Minibinder variants against Rab-like protein 5

The binder covers a surface of Rab-like protein 5 made of an exposed strand edge, neighboring loops and a helical patch rich in aromatic residues. In the 70-residue starting design, the first strand pairs with that edge while a helix lies alongside.

Target sequence: MPRYKAKILIIGPINSGKSTLANFLCDLNITLPQNIRPTKGLRILEYDVGGSRSEIDVQLWDASGDDKYSSFWPVFRKNTDGVVFVYSQEDDFGVRKLDLMYNYFVTQPNLSPRACLVCAMHSEEINAKLSSTFSKVSQITVNLESQGEKFRQDFSKYVVSVVNTTINK

Starting binder: MPKAKSEVELTPPRKDVERETMTFREDEDAYVGEFLGPDLTVRFRADKNGSAKENAKELFDIVKEVFRER

Structure prediction before any mutation:
Amino acid sequence: MPRYKAKILIIGPINSGKSTLANFLCDLNITLPQNIRPTKGLRILEYDVGGSRSEIDVQLWDASGDDKYSSFWPVFRKNTDGVVFVYSQEDDFGVRKLDLMYNYFVTQPNLSPRACLVCAMHSEEINAKLSSTFSKVSQITVNLESQGEKFRQDFSKYVVSVVNTTINK
Amino acid sequence: MPKAKSEVELTPPRKDVERETMTFREDEDAYVGEFLGPDLTVRFRADKNGSAKENAKELFDIVKEVFRER
């Protein structure tokens, strides 16, 4: 059975809920209690997506959306296979930042739109006015409390899509 | 199911750093790395589980490459 790896960056405006989403995918409790001060910037988490034909080792880069870490964007972008954009529809300012992030993390390195996913947190439907930049990118609504298993299934399909873009270079 | 976790501390640039320095070492409980430069500082600590060593080394190599391209 072949094994694949996928490096997936999770990015989005501050307070978008992306760390909660990453914890859910990795079946983690909230935080490791042992580190002294909450250290922000980046987490690297791993989990597996299994199927009948293959297994995928997912490496999630849960990167802070705080502007003070924008100087680290070149580090977050390097060798990334897929990008997941997380936002809350309540935050109009945060939605504008998604275009800047898409240009830097997807357009400039010529990443396929099929390697991208947009997650609209705490929403029953996709009503946010994302720019036409995202017209070819899959978008899903995420309600972890009521529809957690749907999200796991949707994200697993996305991970398979990411691997396919790396194979079909 | 989680296999490995790495916590990374990213620090804004420090003006008192004149020359870049890079260290990477294996401690008893973790892999520890530090990159200090005039434009950015990276410190990481990765627990010794699963792919944590490879993840820490990869991060350090990426930081090293990005800093040199400036």

All complexes are modeled and all binding outcomes are predictions, not measurements. Each mutant is built on the current lead, initially the starting binder, and its swaps carry forward only if it ranks higher.

The first mutant takes leucine 10 to lysine and glutamate 58 to alanine. Predicted affinity falls sharply. In the lead, Leu10 rests against target Gly41, Tyr69, Phe72 and Phe76, while Glu58 only grazes target Gln59. The mutant has no reliable pose, but a charge in that aromatic patch is a plausible cause.

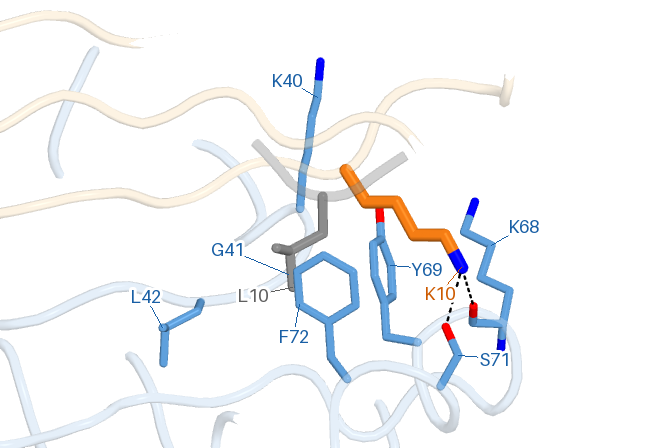
Leucine 10 to lysine near target Tyr69 and Phe72, with the old side chain gray, the new orange and target residues blue. The close-ups each come from a single predicted structure, whose polar contacts are dashed; only those that persist from model to model count as bonds in the text.

Relative to the current lead, glutamate 9 to lysine, aspartate 47 to valine and glutamate 58 to phenylalanine make a poorer predicted binder. The original residues have little or no target contact and the mutant's placement is uncertain, so contacts offer no explanation.

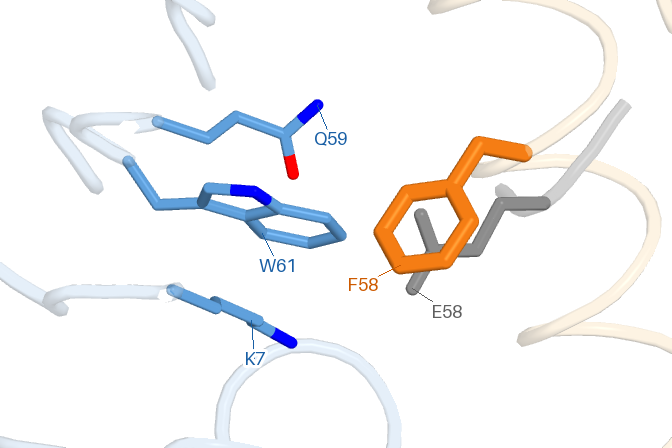
Glutamate 58 to phenylalanine near target Lys7, Gln59 and Trp61.

With lysine 5 to glutamate and phenylalanine 67 to serine applied, predicted binding is enhanced. On the binder's first strand, Lys5 lies against target Leu32 and Leu45. Glutamate keeps the latter contact and forms a salt bridge with target Arg43. Binder position 67 makes no lasting contact either way, so charge pairing may be the reason, though neither swap is tested alone. This becomes the current lead.

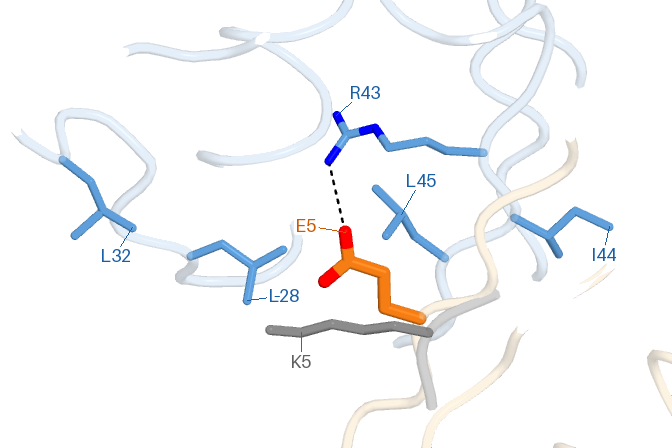
Lysine 5 to glutamate near target Leu32, Arg43 and Leu45.

The mutant with serine 6 to phenylalanine and leucine 59 to tyrosine models as a much weaker binder. Binder Phe6 adds packing against target Ile44, but Tyr59 gives up leucine's contact with target Trp61 and hydrogen-bonds to target Glu46. Binder Ser51 and Asn55 lose bonds to target Glu46 and Gln59, suggesting that the added bulk disturbs this polar network.

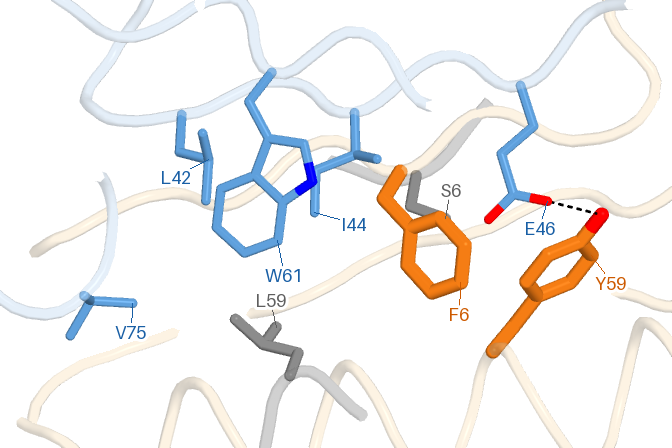
Serine 6 to phenylalanine and leucine 59 to tyrosine near target Ile44, Glu46 and Trp61.

When introduced together, leucine 10 to glutamine and glutamate 58 to aspartate severely impair predicted binding. No dependable pose emerges. Polar glutamine probably suits the aromatic patch poorly, and the shorter aspartate may not reach target Lys5 and Gln59, which Glu58 engages in this lead.

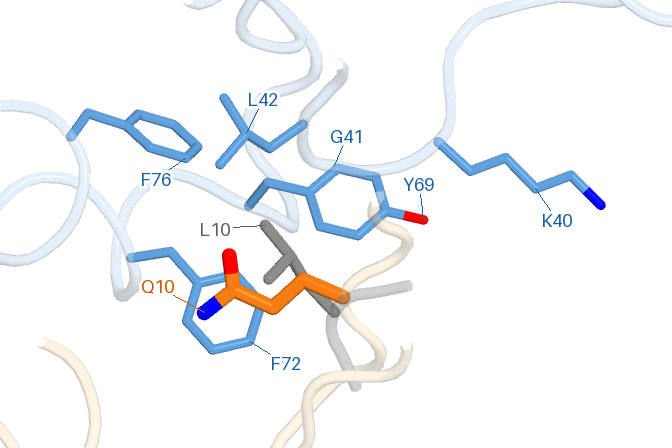
Leucine 10 to glutamine near target Tyr69, Phe72 and Phe76.

Valine 8 to tyrosine with isoleucine 62 to aspartate is expected to leave the binder holding less tightly. Binder Tyr8 keeps its backbone bond to target Leu42 and also reaches Ile44. On the binder helix, Ile62 touches target Trp61, Val75 and Lys78, whereas aspartate retains only the lysine. Lost nonpolar packing is the likely cost.

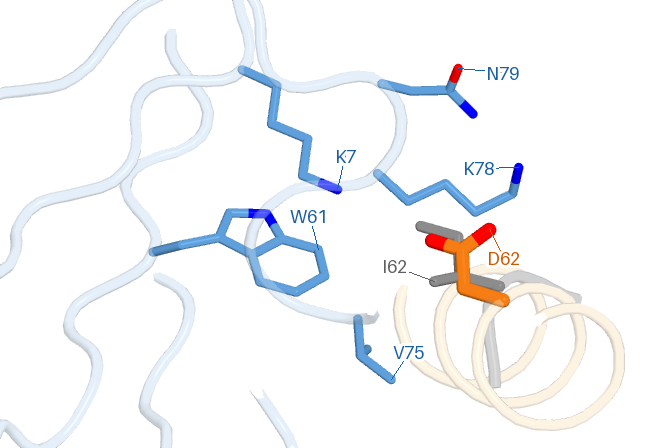
Isoleucine 62 to aspartate near target Trp61, Val75 and Lys78.

Next come serine 6 to isoleucine and glutamate 65 to glutamine. Predicted affinity improves greatly. Binder Ile6 keeps the backbone bond to target Ile44 and adds side-chain packing there, as does binder Leu59. Isoleucine favors strands, and this nonpolar cluster plausibly outweighs the salt bridge to target Lys78 lost at binder position 65. Both swaps enter the current lead.

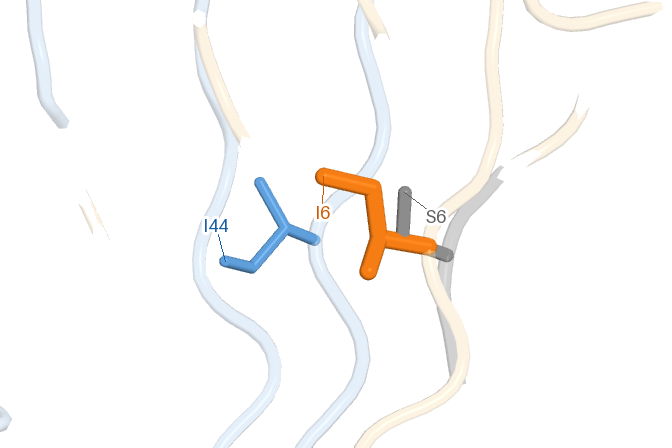
Serine 6 to isoleucine beside target Ile44.

Compared with that lead, proline 2 to leucine, threonine 11 to serine and glutamine 65 to glutamate make a better predicted binder. Unlike proline, leucine has a backbone NH to donate. Binder Leu2 gains a backbone bond to target Cys26 and extends its packing from target Cys26 and Leu28 to Leu45. Binder Glu65 restores the bridge to target Lys78, while position 11 still only brushes target Phe72. Either gain could matter, and all three swaps carry forward.

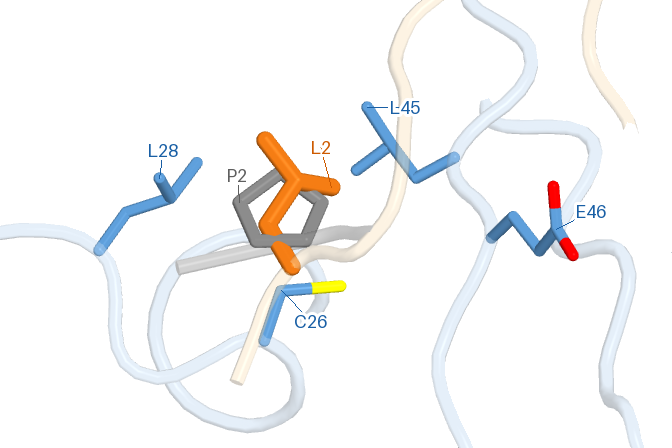
Proline 2 to leucine near target Cys26, Leu28 and Leu45.

With leucine 2 to glutamate and leucine 10 to valine applied, computed binding is greatly reduced. Binder Glu2 loses the bond to target Cys26 and the surrounding nonpolar contacts. The shorter Val10 still reaches target Tyr69 and Phe72, but loses Gly41, Leu42, Phe76 and the backbone bond to Lys40. Both ends of the binder strand appear to loosen.

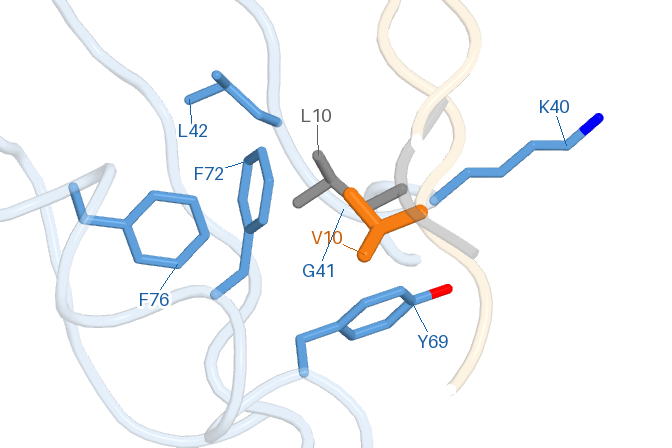
Leucine 10 to valine near target Gly41, Tyr69, Phe72 and Phe76.

The mutant carrying glutamate 9 to glutamine, leucine 10 to isoleucine and serine 11 to tyrosine is a far weaker binder in the model. Binder Ile10 keeps most of leucine's contacts but misses target Leu42, Gln9 eases off target Lys40, and Tyr11 only skims target Phe72. Binder Ile6 and Val8 both lose target Ile44, hinting at a shifted strand.

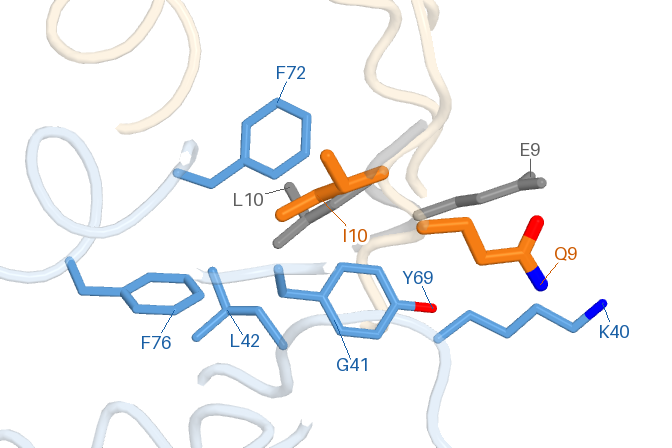
Leucine 10 to isoleucine and glutamate 9 to glutamine near target Lys40, Leu42 and Phe72.

When introduced into the lead, serine 11 to glutamate, threonine 41 to tryptophan and isoleucine 62 to valine impair predicted binding. The first two positions stay at the fringe of target Phe72. Binder Val62, one carbon smaller, no longer reaches target Trp61, a loss shared with aspartate that suggests reach matters here.

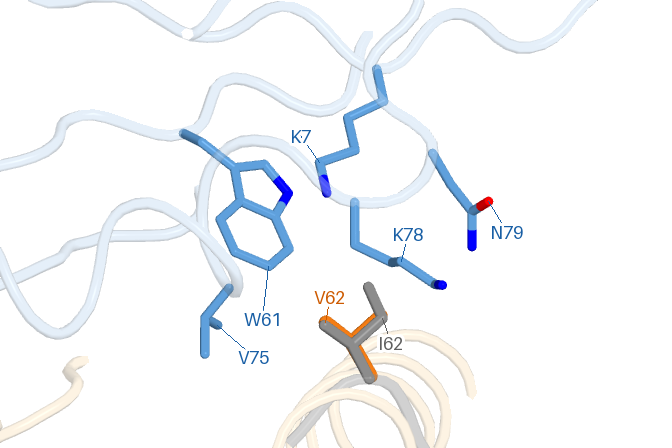
Isoleucine 62 to valine near target Trp61, Val75 and Lys78.

Leucine 10 to tryptophan with valine 42 to phenylalanine is predicted to leave binding much looser. Binder Phe42 gains packing against target Phe72, but Trp10 keeps only target Tyr69 and Phe72 and loses the backbone bond to Lys40. Its ring may be too large to sit where leucine does.

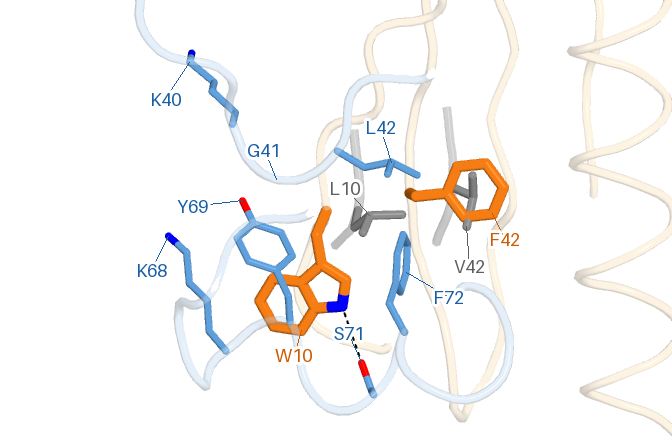
Leucine 10 to tryptophan and valine 42 to phenylalanine near target Lys40, Tyr69 and Phe72.

The next swaps are aspartate 47 to proline and asparagine 49 to leucine. Predicted affinity worsens. Neither loop position holds a target contact before or after, yet binder Ile6 loses its packing against target Ile44. A change in loop shape is possible, but no direct contact explains the result.

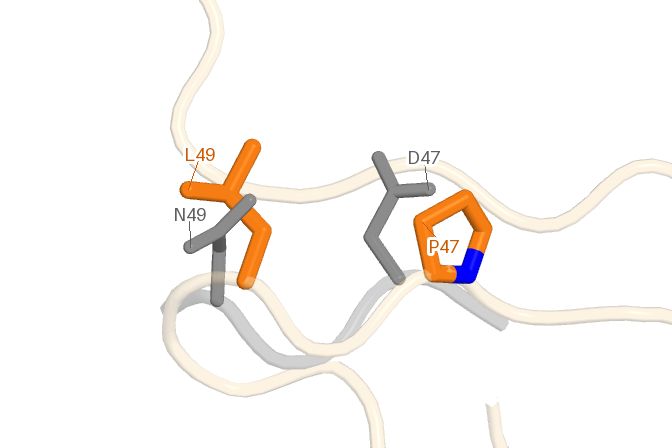
Aspartate 47 to proline and asparagine 49 to leucine, with no target residue near enough to draw.

Relative to the current lead, glutamate 9 to leucine and alanine 52 to isoleucine give a far poorer predicted binder. Position 9 loses its contact with target Lys40, and position 52 its faint one with target Glu46. Binder Ser51 also loses its backbone bond to that glutamate, and strand packing against target Ile44 disappears, so the disturbance seems to spread.

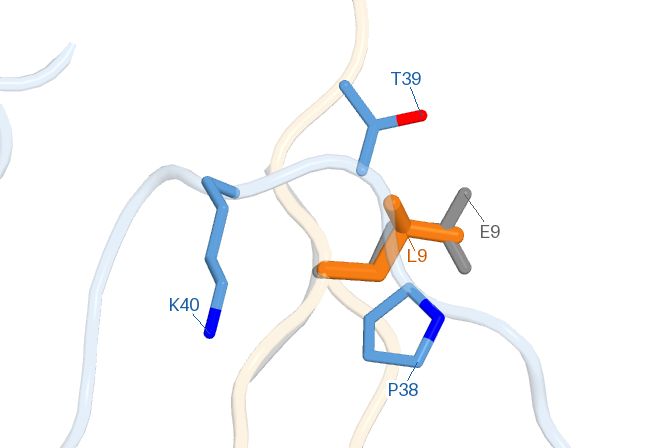
Glutamate 9 to leucine near target Pro38, Thr39 and Lys40.

With serine 11 to threonine and serine 51 to threonine applied, modeled binding drops steeply. Position 11 remains marginal, while binder Thr51 keeps serine's side-chain bond to target Glu46 but not the backbone one. Binder Ile6 and Val63 stop packing against target Ile44 and Val75. Perhaps the extra methyl group crowds the loop.

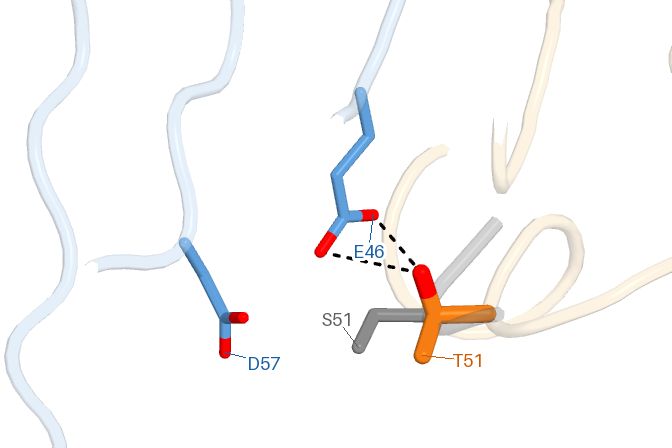
Serine 51 to threonine near target Glu46 and Asp57.

The mutant with methionine 22 to valine and valine 42 to alanine models as a much weaker binder. Position 22 has no stable target contact, and position 42 loses only a glancing one with target Phe72. Smaller side chains may support the fold less well, since binder Ile6 and Val8 also stop packing against target Ile44.

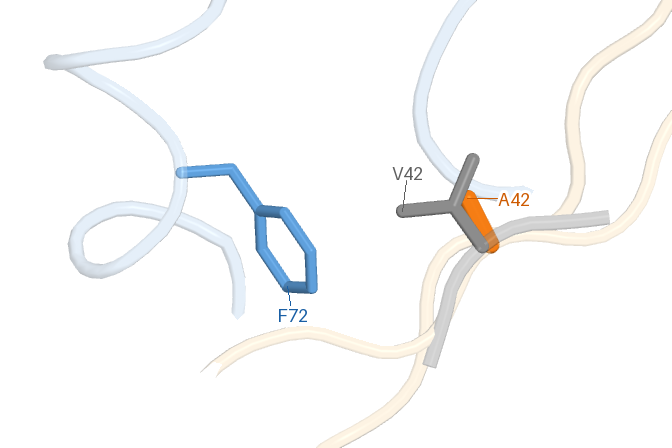
Valine 42 to alanine near target Phe72.

When introduced together, methionine 1 to valine, lysine 3 to tyrosine and glycine 50 to lysine strongly impair predicted binding. Binder Lys3 forms salt bridges with target Glu46, Asp48 and Asp57, plus a backbone bond to Glu46, and tyrosine keeps none of these. Binder Val1 trades target Asp27 for Tyr47, and Lys50 finds no steady partner. Removing the positive charge from the acidic cluster probably contributes.

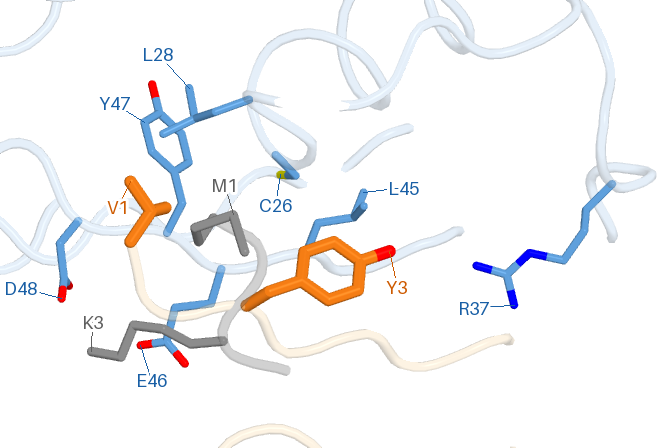
Lysine 3 to tyrosine and methionine 1 to valine near target Glu46, Tyr47 and Asp48.

The best design is therefore the current lead, predicted to bind far better than the start. It carries proline 2 to leucine, lysine 5 to glutamate, serine 6 to isoleucine, threonine 11 to serine and phenylalanine 67 to serine.

Final binder: MLKAEIEVELSPPRKDVERETMTFREDEDAYVGEFLGPDLTVRFRADKNGSAKENAKELFDIVKEVSRER

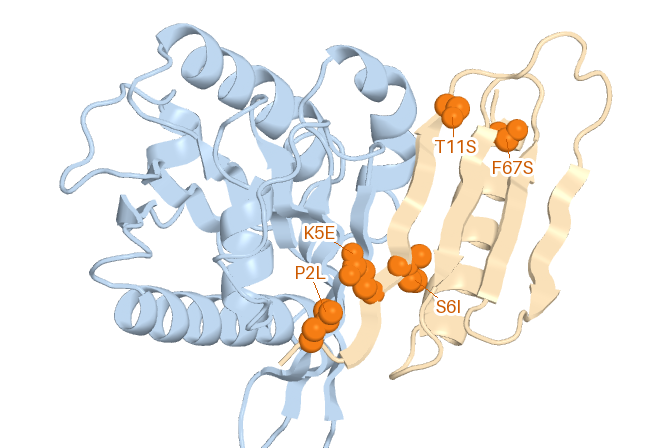
The final complex, with the target pale blue, the binder pale orange and side chains that differ from the start as orange spheres.

The predictions favor a binder strand whose backbone pairs with target Lys40, Leu42, Ile44 and Glu46. Because swaps come in groups, side-chain preferences are inferences. Along this stretch they point to leucine at 2 against target Leu28 and Leu45, lysine at 3 for the acidic cluster, isoleucine at 6 over target Ile44, and leucine at 10 in the aromatic patch. Glutamate appears to suit positions 5 and 9, near target Arg43 and Lys40, although the Arg43 bridge is absent from the final model.

On the binder helix, the models favor aliphatic Leu59, Ile62, Val63 and Val66 across target Trp61 and Val75, with glutamates at 65 and 69 beside target Lys78. Small, polar Ser51 and Asn55 of the binder supply hydrogen bonds to target Glu46 and Gln59. The predictions argue against polar, beta-branched or bulky residues at binder position 10, shorter or charged ones at 62, and even distant swaps that loosen the packing over target Ile44.